# Nanobody designs against a pyridine nucleotide-disulphide oxidoreductase dimerisation domain-containing protein

Target, a protein from Pseudomonadota: MATVGLTEAEAIEQGFSVDTRELDLENVPRALVNFDTGGFIKLVAERDSGRLLGVQAVAGEAGELIQTAVMALRARMTVHDIANELFPYLTMVEGLKLCAQTFTKDVTQLSCCAG

Starting nanobody, numbered sequentially along its chain: QVQLQESGGGLVQAGGSLTLSCAVSGLADSIDITGWFRQAPGKEREFVAAIYWYTDKPYYTDSVKGRFTISRDNAKNTVFLQMNSLKPEDTAVYYCAATPFLLAASSLIASGFEYWGQGTQVTVSS

Folding the sequences together gives this model.
């Protein structure tokens, strides 16, 4: 498991108004291609602004994926910024974008193409 | 570039009070947490208190709870540490520190902070 920023519980304890989305890896095309869909990507955000507060991932290459999350946190990106950003197609890190899209879309509506 | 400047240190008798200030300048909009650490001679730098800029939520190490209060003046990007009921054990160099990351309370350790001031001496006499 790789994590950066705050868990949902930590963000609530620190006084944020929190919204979260968790995407099972069966919804991440790279994980399907790898036959490695055990796990999830979770985004923790401030409800009103959408500012990213934290990311938790249980996945293959979670360390690589989490480094992108570190940069998104430093850049003070919102989940809406992430959902609209260019991500490499058919990578595990694309799962960040896909999870971010579920803040406004049903999982059945996700774009498979990050960029 | 973020810069931190401490002030307010000095000599005080046990039971007395001091207020430390930390002026945060540069790219202050990129800071999520400001905190205070202290280092006594021969010891490692230890966490004292922190304040989260978005929520103004404070956090304290156990040995200072009820005696120290951290606060922030967001108009001036200044963080204060009000130190009451000072003990000789509080004698140390106090450092202001800041980070652009939201750290969990359990991660409020020196390695989690990116920017550091030069320190201000606090001496509490018996």
């Amino acid at each position: 498991m790789a994590t950066v920023g705050l868990t949902e519980a930590e963000a609530i304890e620190q006084g944020f108004s929190v919204d979260t989305r968790e995407l099972d890896l069966e919804n991440v095309p790279r994980a399907l291609v790898n036959f490695d869909t055990g796990g999830f990507i979770k985004l923790v955000a401030e409800r009103d602004s959408g500012r990213l507060l934290g990311v938790q991932a249980v996945a293959g290459e979670a360390g690589e994926l989490i480094q992108t999350a570190v940069m998104a946190l430093r850049a003070r990106m919102t989940v809406h910024d992430i959902a609209n950003e260019l991500f490499p197609y058919l990578t595990m890190v694309e799962g960040l974008k896909l999870c971010a899209q579920t803040f406004t879309k049903d999982v059945t509506q996700l774009s498979c193409c990050a960029g | 570039q973020v810069q931190l400047q401490e002030s307010g240190g000095g000599l005080v008798q046990a039971g007395g009070s001091l207020t430390l200030s930390c002026a945060v300048s540069g790219l202050a909009d990129s800071i999520d947490i400001t905190g205070w650490f202290r280092q006594a001679p021969g010891k490692e730098r230890e966490f004292v208190a922190a304040i989260y800029w978005y929520t103004d939520k404070p956090y304290y190490t156990d040995s200072v709870k009820g005696r120290f209060t951290i606060s922030r003046d967001n108009a001036k990007n200044t963080v204060f540490l009000q130190m009451n009921s000072l003990k000789p054990e509080d004698t140390a160099v106090y450092y202001c520190a800041a980070t652009p990351f939201l750290l969990a309370a359990s991660s409020l350790i020196a390695s989690g902070f990116e920017y550091w001031g030069q320190g201000t001496q606090v001496t509490v006499s018996s």

All structures and binding outcomes here were computed, with every verdict resting on interface scores rather than experiments.

## 1. Positions 52 and 104

The first design put isoleucine in place of the nanobody's Tyr52 (CDR2) and proline in place of Ala104 (CDR3). It was far superior by the score and became the current lead. Ile52 gave up a hydrogen bond to target Gln14 but packed against both Gln14 and Phe16. Pro104 kept alanine's contact with target Glu10 and also reached Leu6. Broader hydrophobic contact probably explained the gain, although neither change was tested alone.

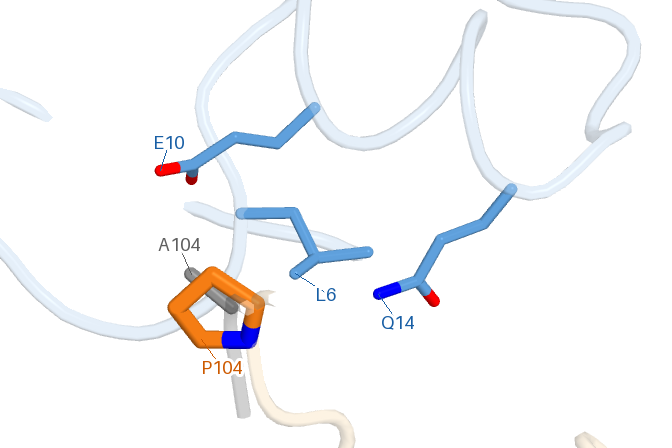
Proline in place of Ala104 near target Leu6, Glu10 and Gln14, with the old side chain gray, the new one orange and the target blue. Here and below, any dashes link polar atoms that lie close in one sampled model; the discussion ignores those that don't recur across predictions.

## 2. Positions 54, 59, 100 and 104

Isoleucine in place of Tyr54, glutamine in place of Tyr59, tyrosine in place of Pro100 and asparagine in place of Pro104 scored far below the current lead. Ile54 lost target Glu46, Gln59 lost Glu13 and only grazed Gln14, and Asn104 lost Leu6. These losses apparently outweighed a new hydrogen bond from Tyr100 to target Arg74.

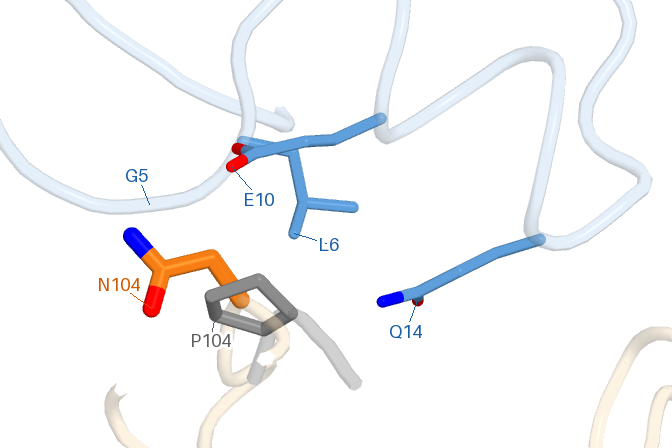
Asparagine in place of Pro104 near target Gly5, Leu6, Glu10 and Gln14.

## 3. Positions 32 and 101

With glutamate in place of both Asp32 (CDR1) and Phe101, predicted binding was essentially unchanged, and the current lead stayed. Glu32 preserved the salt bridges to target Arg51 and Arg76. Glu101 exchanged packing on target Arg74 for a salt bridge, suggesting that this arginine could accept either kind of partner.

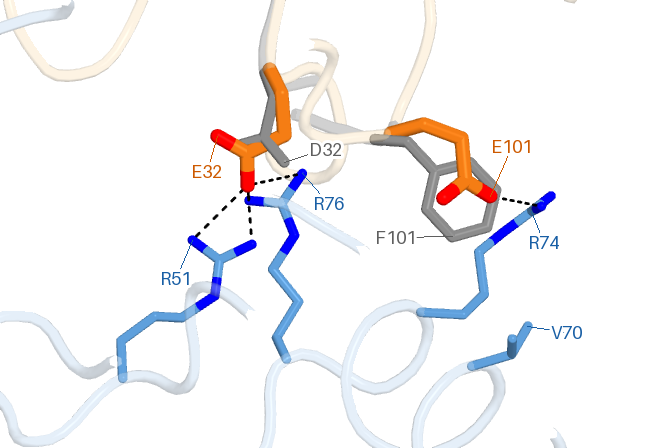
Glutamate in place of Asp32 and Phe101 near target Arg51, Val70, Arg74 and Arg76.

## 4. Positions 52 and 101

Phenylalanine in place of Ile52, with glutamate in place of Phe101, was predicted to impair binding greatly. Like the original tyrosine, Phe52 packed on target Gln14 without reaching Phe16, so a ring seemed to fit less well than a branched chain. Glu101 found no stable partner this time, and the nanobody's Tyr59 lost target Glu13.

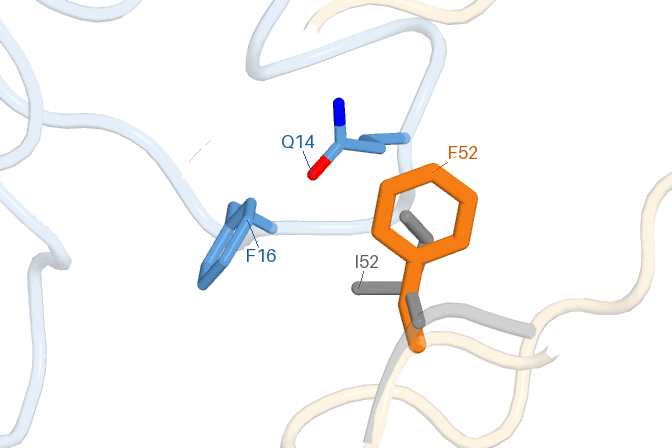
Phenylalanine in place of Ile52 near target Gln14 and Phe16.

## 5. Positions 31 and 59

A design with valine in place of Ile31 and arginine in place of Tyr59 was inferior by the score. Position 31 remained peripheral. Arg59 formed a salt bridge with target Glu13 but lost the ring's packing on Glu13 and Gln14. An exposed charge pair may have been poor compensation for that surface.

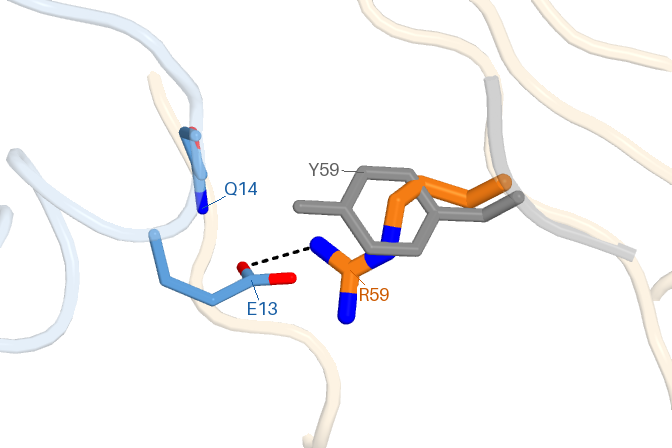
Arginine in place of Tyr59 near target Glu13 and Gln14.

## 6. Positions 101 and 104

Tyrosine in place of Phe101 and alanine in place of Pro104 scored about level with the current lead, which was retained. Tyr101 added a hydrogen bond to target Arg74, while Ala104 lost Leu6. Either these effects cancelled, or proline had contributed less than Ile52 to the first design.

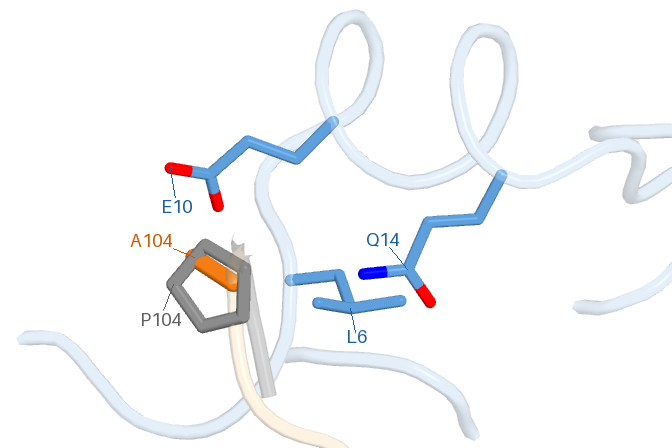
Alanine in place of Pro104 near target Leu6, Glu10 and Gln14.

## 7. Positions 32, 55, 101 and 105

Glutamate in place of Asp32, glutamine in place of both Thr55 and Phe101, and arginine in place of Ala105 were together expected to reduce affinity. Thr55 had hydrogen-bonded to the backbone of target Gln14 and packed from Gln14 to Phe16, whereas the longer Gln55 touched only Gly15. Gln101 scarcely reached target Arg74, and Arg105 found no lasting partner.

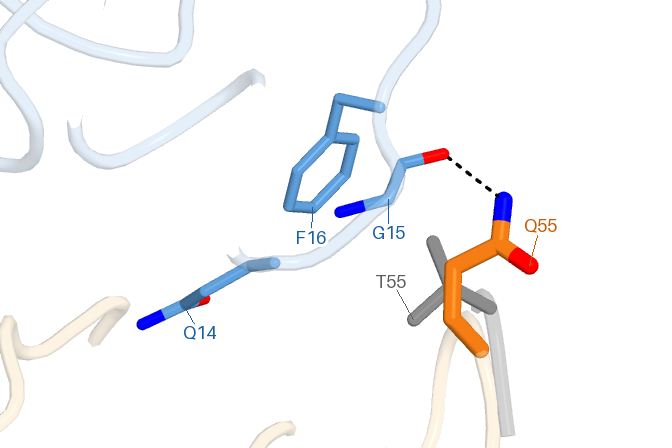
Glutamine in place of Thr55 near target Gln14, Gly15 and Phe16.

## 8. Positions 29, 31, 52 and 103

This design carried glycine in place of Asp29, threonine in place of Ile31, and phenylalanine in place of both Ile52 and Leu103. It scored far below the current lead. Gly29 and Thr31 gained backbone hydrogen bonds to target Arg76, but Phe52 again missed Phe16. The nanobody's Leu102 and Pro104 also lost target Leu53 and Leu6, respectively, suggesting that the added rings disturbed nearby packing.

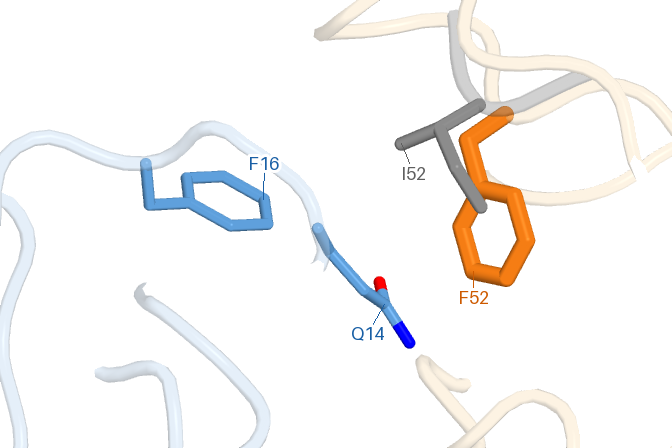
Phenylalanine in place of Ile52 beside target Gln14 and Phe16.

## 9. Positions 103 and 104

Isoleucine in place of Leu103 and tyrosine in place of Pro104 proved far inferior by the score. Ile103 kept the backbone hydrogen bond to target Gln14. Tyr104 lay against target Glu10 and Glu13 and missed Leu6. Since alanine had also missed Leu6 without a net penalty, the ring's bulk or isoleucine's shape was a likelier cause.

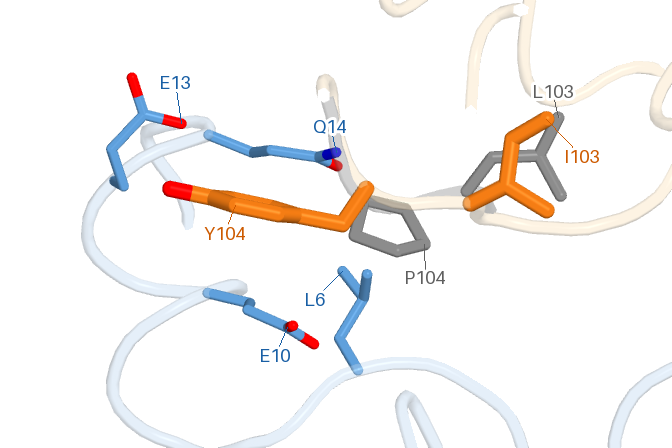
Tyrosine in place of Pro104 and isoleucine in place of Leu103 near target Leu6, Glu10, Glu13 and Gln14.

## 10. Positions 29 and 100

Serine in place of Asp29 and threonine in place of Pro100 left expected affinity about the same and were not adopted. Ser29 lost only a marginal contact with target Arg76, and Thr100, like proline, merely brushed Arg74 and Arg76.

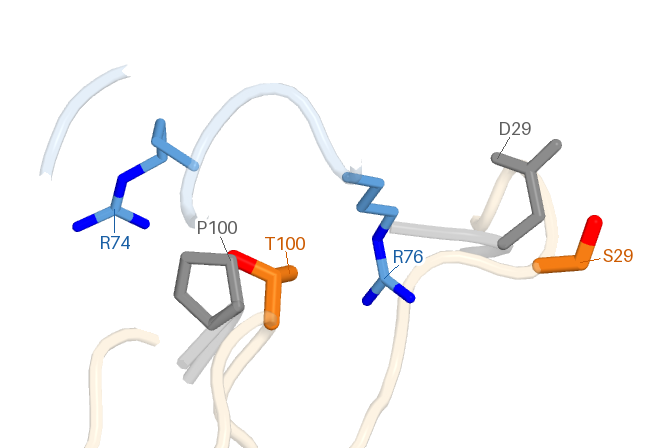
Threonine in place of Pro100 and serine in place of Asp29 near target Arg74 and Arg76.

## 11. Positions 52, 57, 103 and 115

Serine in place of Ile52, tyrosine in place of Lys57, threonine in place of Leu103 and tryptophan in place of Tyr115 were predicted to impair binding severely. Ser52 lost target Gln14 and Phe16, probably being too small and polar. Tyr57 packed on target Glu13 but lacked lysine's salt bridge and hydrogen bond there. Thr103 lost the backbone bond to target Gln14, and Trp115 made no consistent contact.

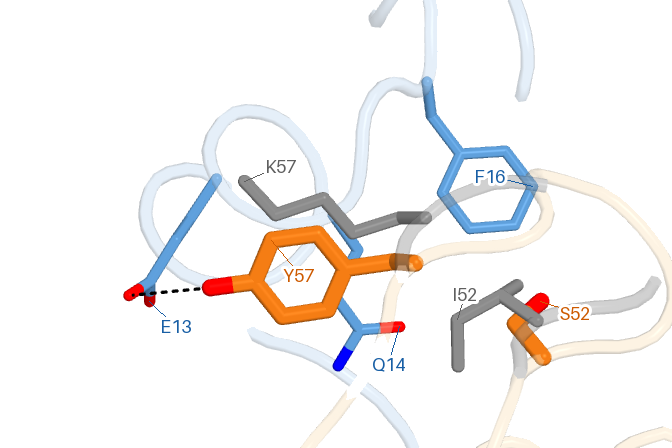
Tyrosine in place of Lys57 and serine in place of Ile52 near target Glu13, Gln14 and Phe16.

## 12. Positions 31, 54, 102 and 103

With leucine in place of Ile31, phenylalanine in place of Tyr54, serine in place of Leu102 and tyrosine in place of Leu103, the design scored far below the current lead. It could not be placed reliably on the target, so contacts offered no explanation. Removing Leu102, which had covered target Leu6, Phe16 and Leu53, was one plausible cause.

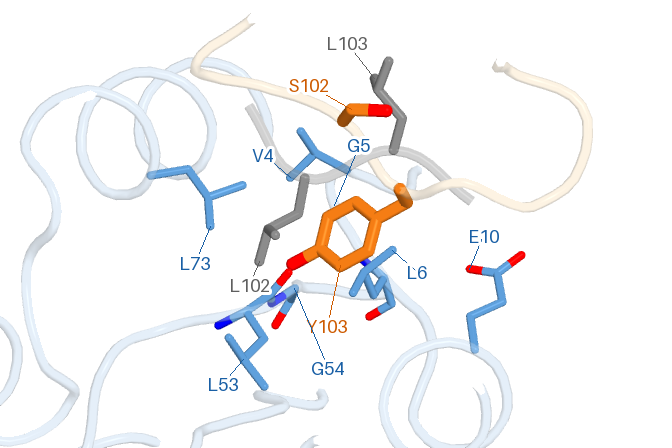
Serine in place of Leu102 and tyrosine in place of Leu103, laid onto the earlier design's pose near target Leu6, Glu10, Leu53 and Leu73.

## 13. Positions 54 and 104

Phenylalanine in place of both Tyr54 and Pro104 was expected to reduce affinity. Phe54 kept its packing but had no hydroxyl to bond with target Glu46. Phe104, like the earlier tyrosine, touched target Glu10 and missed Leu6. Either change could have been responsible.

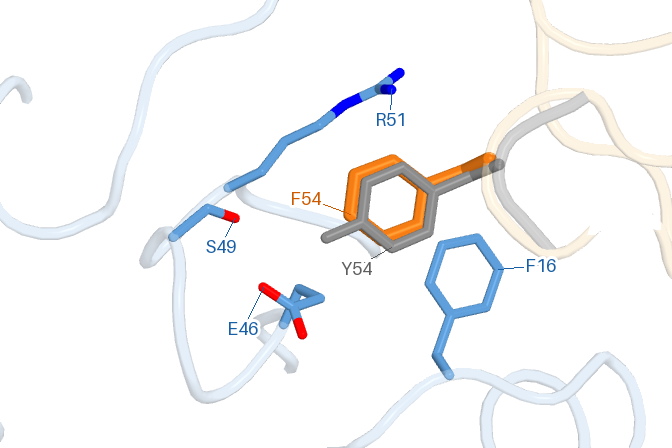
Phenylalanine in place of Tyr54 near target Phe16, Glu46, Ser49 and Arg51.

## 14. Positions 30 and 54

Asparagine in place of Ser30 and isoleucine in place of Tyr54 scored on a par with the current lead and did not displace it. Asn30 preserved the backbone hydrogen bond to target Arg76. Ile54 kept target Phe16 but lost Glu46 entirely. That contact therefore seemed dispensable, pointing to Phe104 as the likelier liability in design 13.

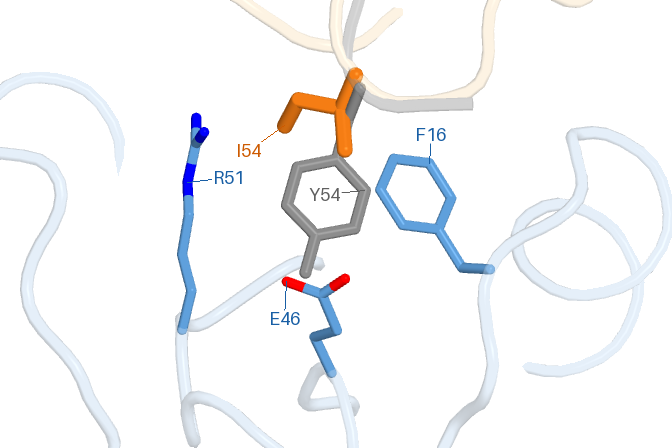
Isoleucine in place of Tyr54 near target Phe16, Glu46 and Arg51.

## 15. Positions 32, 34, 59 and 100

Glutamate in place of Asp32, valine in place of Thr34, phenylalanine in place of Tyr59 and threonine in place of Pro100 were predicted to improve binding, and this design became the current lead. Glu32 kept its salt bridges, and Val34 made no stable target contact. Phe59 still packed on target Glu13 and Gln14, without tyrosine's hydrogen bond. Thr100 now hydrogen-bonded to target Arg74 through backbone and side chain, while the nanobody's Glu114 lost its salt bridge there. Glu32 and Thr100 had each appeared in neutral designs, so the gain may have required Val34, Phe59 or the combination.

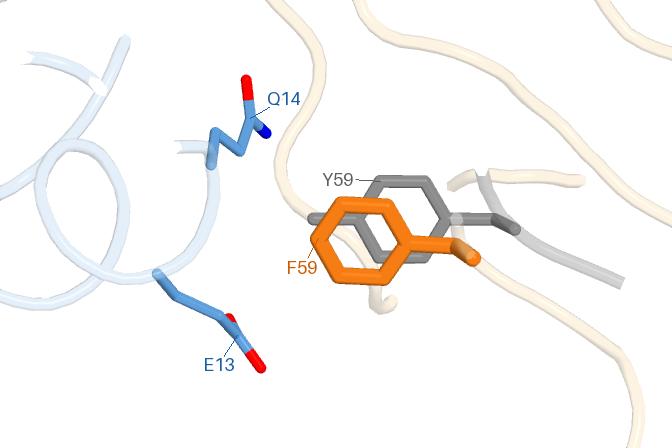
Phenylalanine in place of Tyr59 near target Glu13 and Gln14.

## 16. Positions 59 and 100

Glutamate in place of Phe59 and serine in place of Thr100 scored below the new current lead. Glu59 abandoned the ring's packing and brought a negative charge close to target Glu13, where repulsion was likely. Ser100 lost threonine's hydrogen bonds to target Arg74.

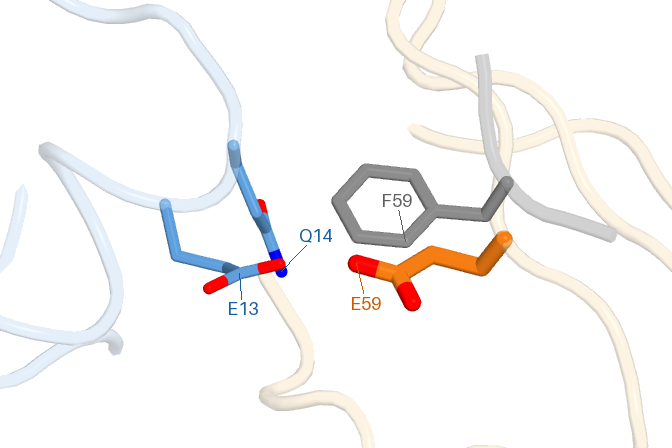
Glutamate in place of Phe59 near target Glu13 and Gln14.

## 17. Positions 52 and 103

The design with alanine in place of Ile52 and isoleucine in place of Leu103 was inferior by the score. Ala52 appeared too short, missing target Phe16 and hardly reaching Gln14. Ile103 kept its backbone bond to Gln14, although a cost from its different branching could not be excluded.

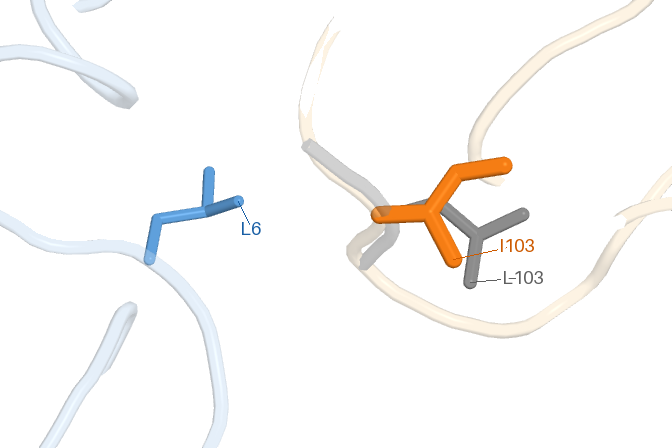
Isoleucine in place of Leu103 near target Leu6.

## 18. Positions 30, 31, 59 and 100

Threonine in place of Ser30, leucine in place of Ile31, tryptophan in place of Phe59 and serine in place of Thr100 were expected to reduce affinity. The CDR1 contacts persisted. Trp59 packed on target Glu13 but lost Gln14, and Ser100 bonded to Arg74 only through its side chain. The returning salt bridge between the nanobody's Glu114 and target Arg74 apparently did not compensate.

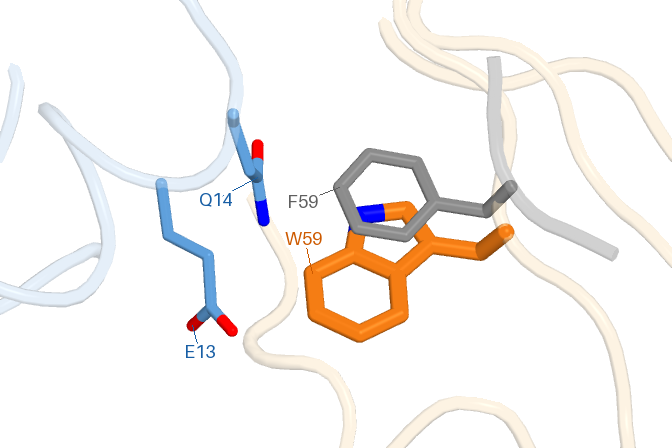
Tryptophan in place of Phe59 near target Glu13 and Gln14.

## The final design and the target's preferences

Design 15 was the best overall and scored far above the starting nanobody, with a moderately confident predicted interface. It carried Ile52 and Pro104 from design 1, together with Glu32, Val34, Phe59 and Thr100.

Final sequence: QVQLQESGGGLVQAGGSLTLSCAVSGLADSIEIVGWFRQAPGKEREFVAAIIWYTDKPFYTDSVKGRFTISRDNAKNTVFLQMNSLKPEDTAVYYCAATTFLLPASSLIASGFEYWGQGTQVTVSS

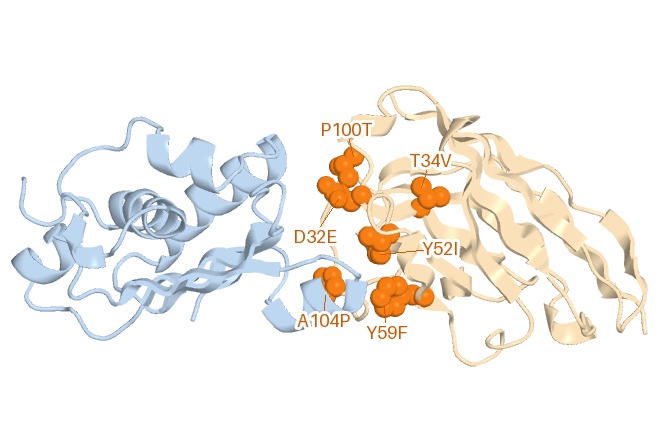
The final complex, with the target pale blue, the nanobody pale orange and side chains differing from the start as orange spheres.

The predictions favored close packing around target Gln14 and Phe16, with isoleucine at nanobody position 52, threonine at 55, lysine at 57 and a phenylalanine or tyrosine ring at 59. In CDR3 they favored Leu102 against target Leu6 and Leu53, Leu103 with its backbone bonded to Gln14, and a compact proline or alanine at 104. The target's arginines were served by an acidic residue at 32 (Arg51 and Arg76), the backbone at 30 (Arg76), and threonine at 100 with an aromatic residue at 101 (Arg74). Positions 29, 30 and 54 appeared more tolerant.

Because changes always came in groups, the warnings remained inferences. The predictions disfavored aromatic or very small residues at 52, glutamine at 55, charge or tryptophan at 59, rings as large as phenylalanine at 104, and replacement of either CDR3 leucine. New polar contacts generally did not make up for lost packing.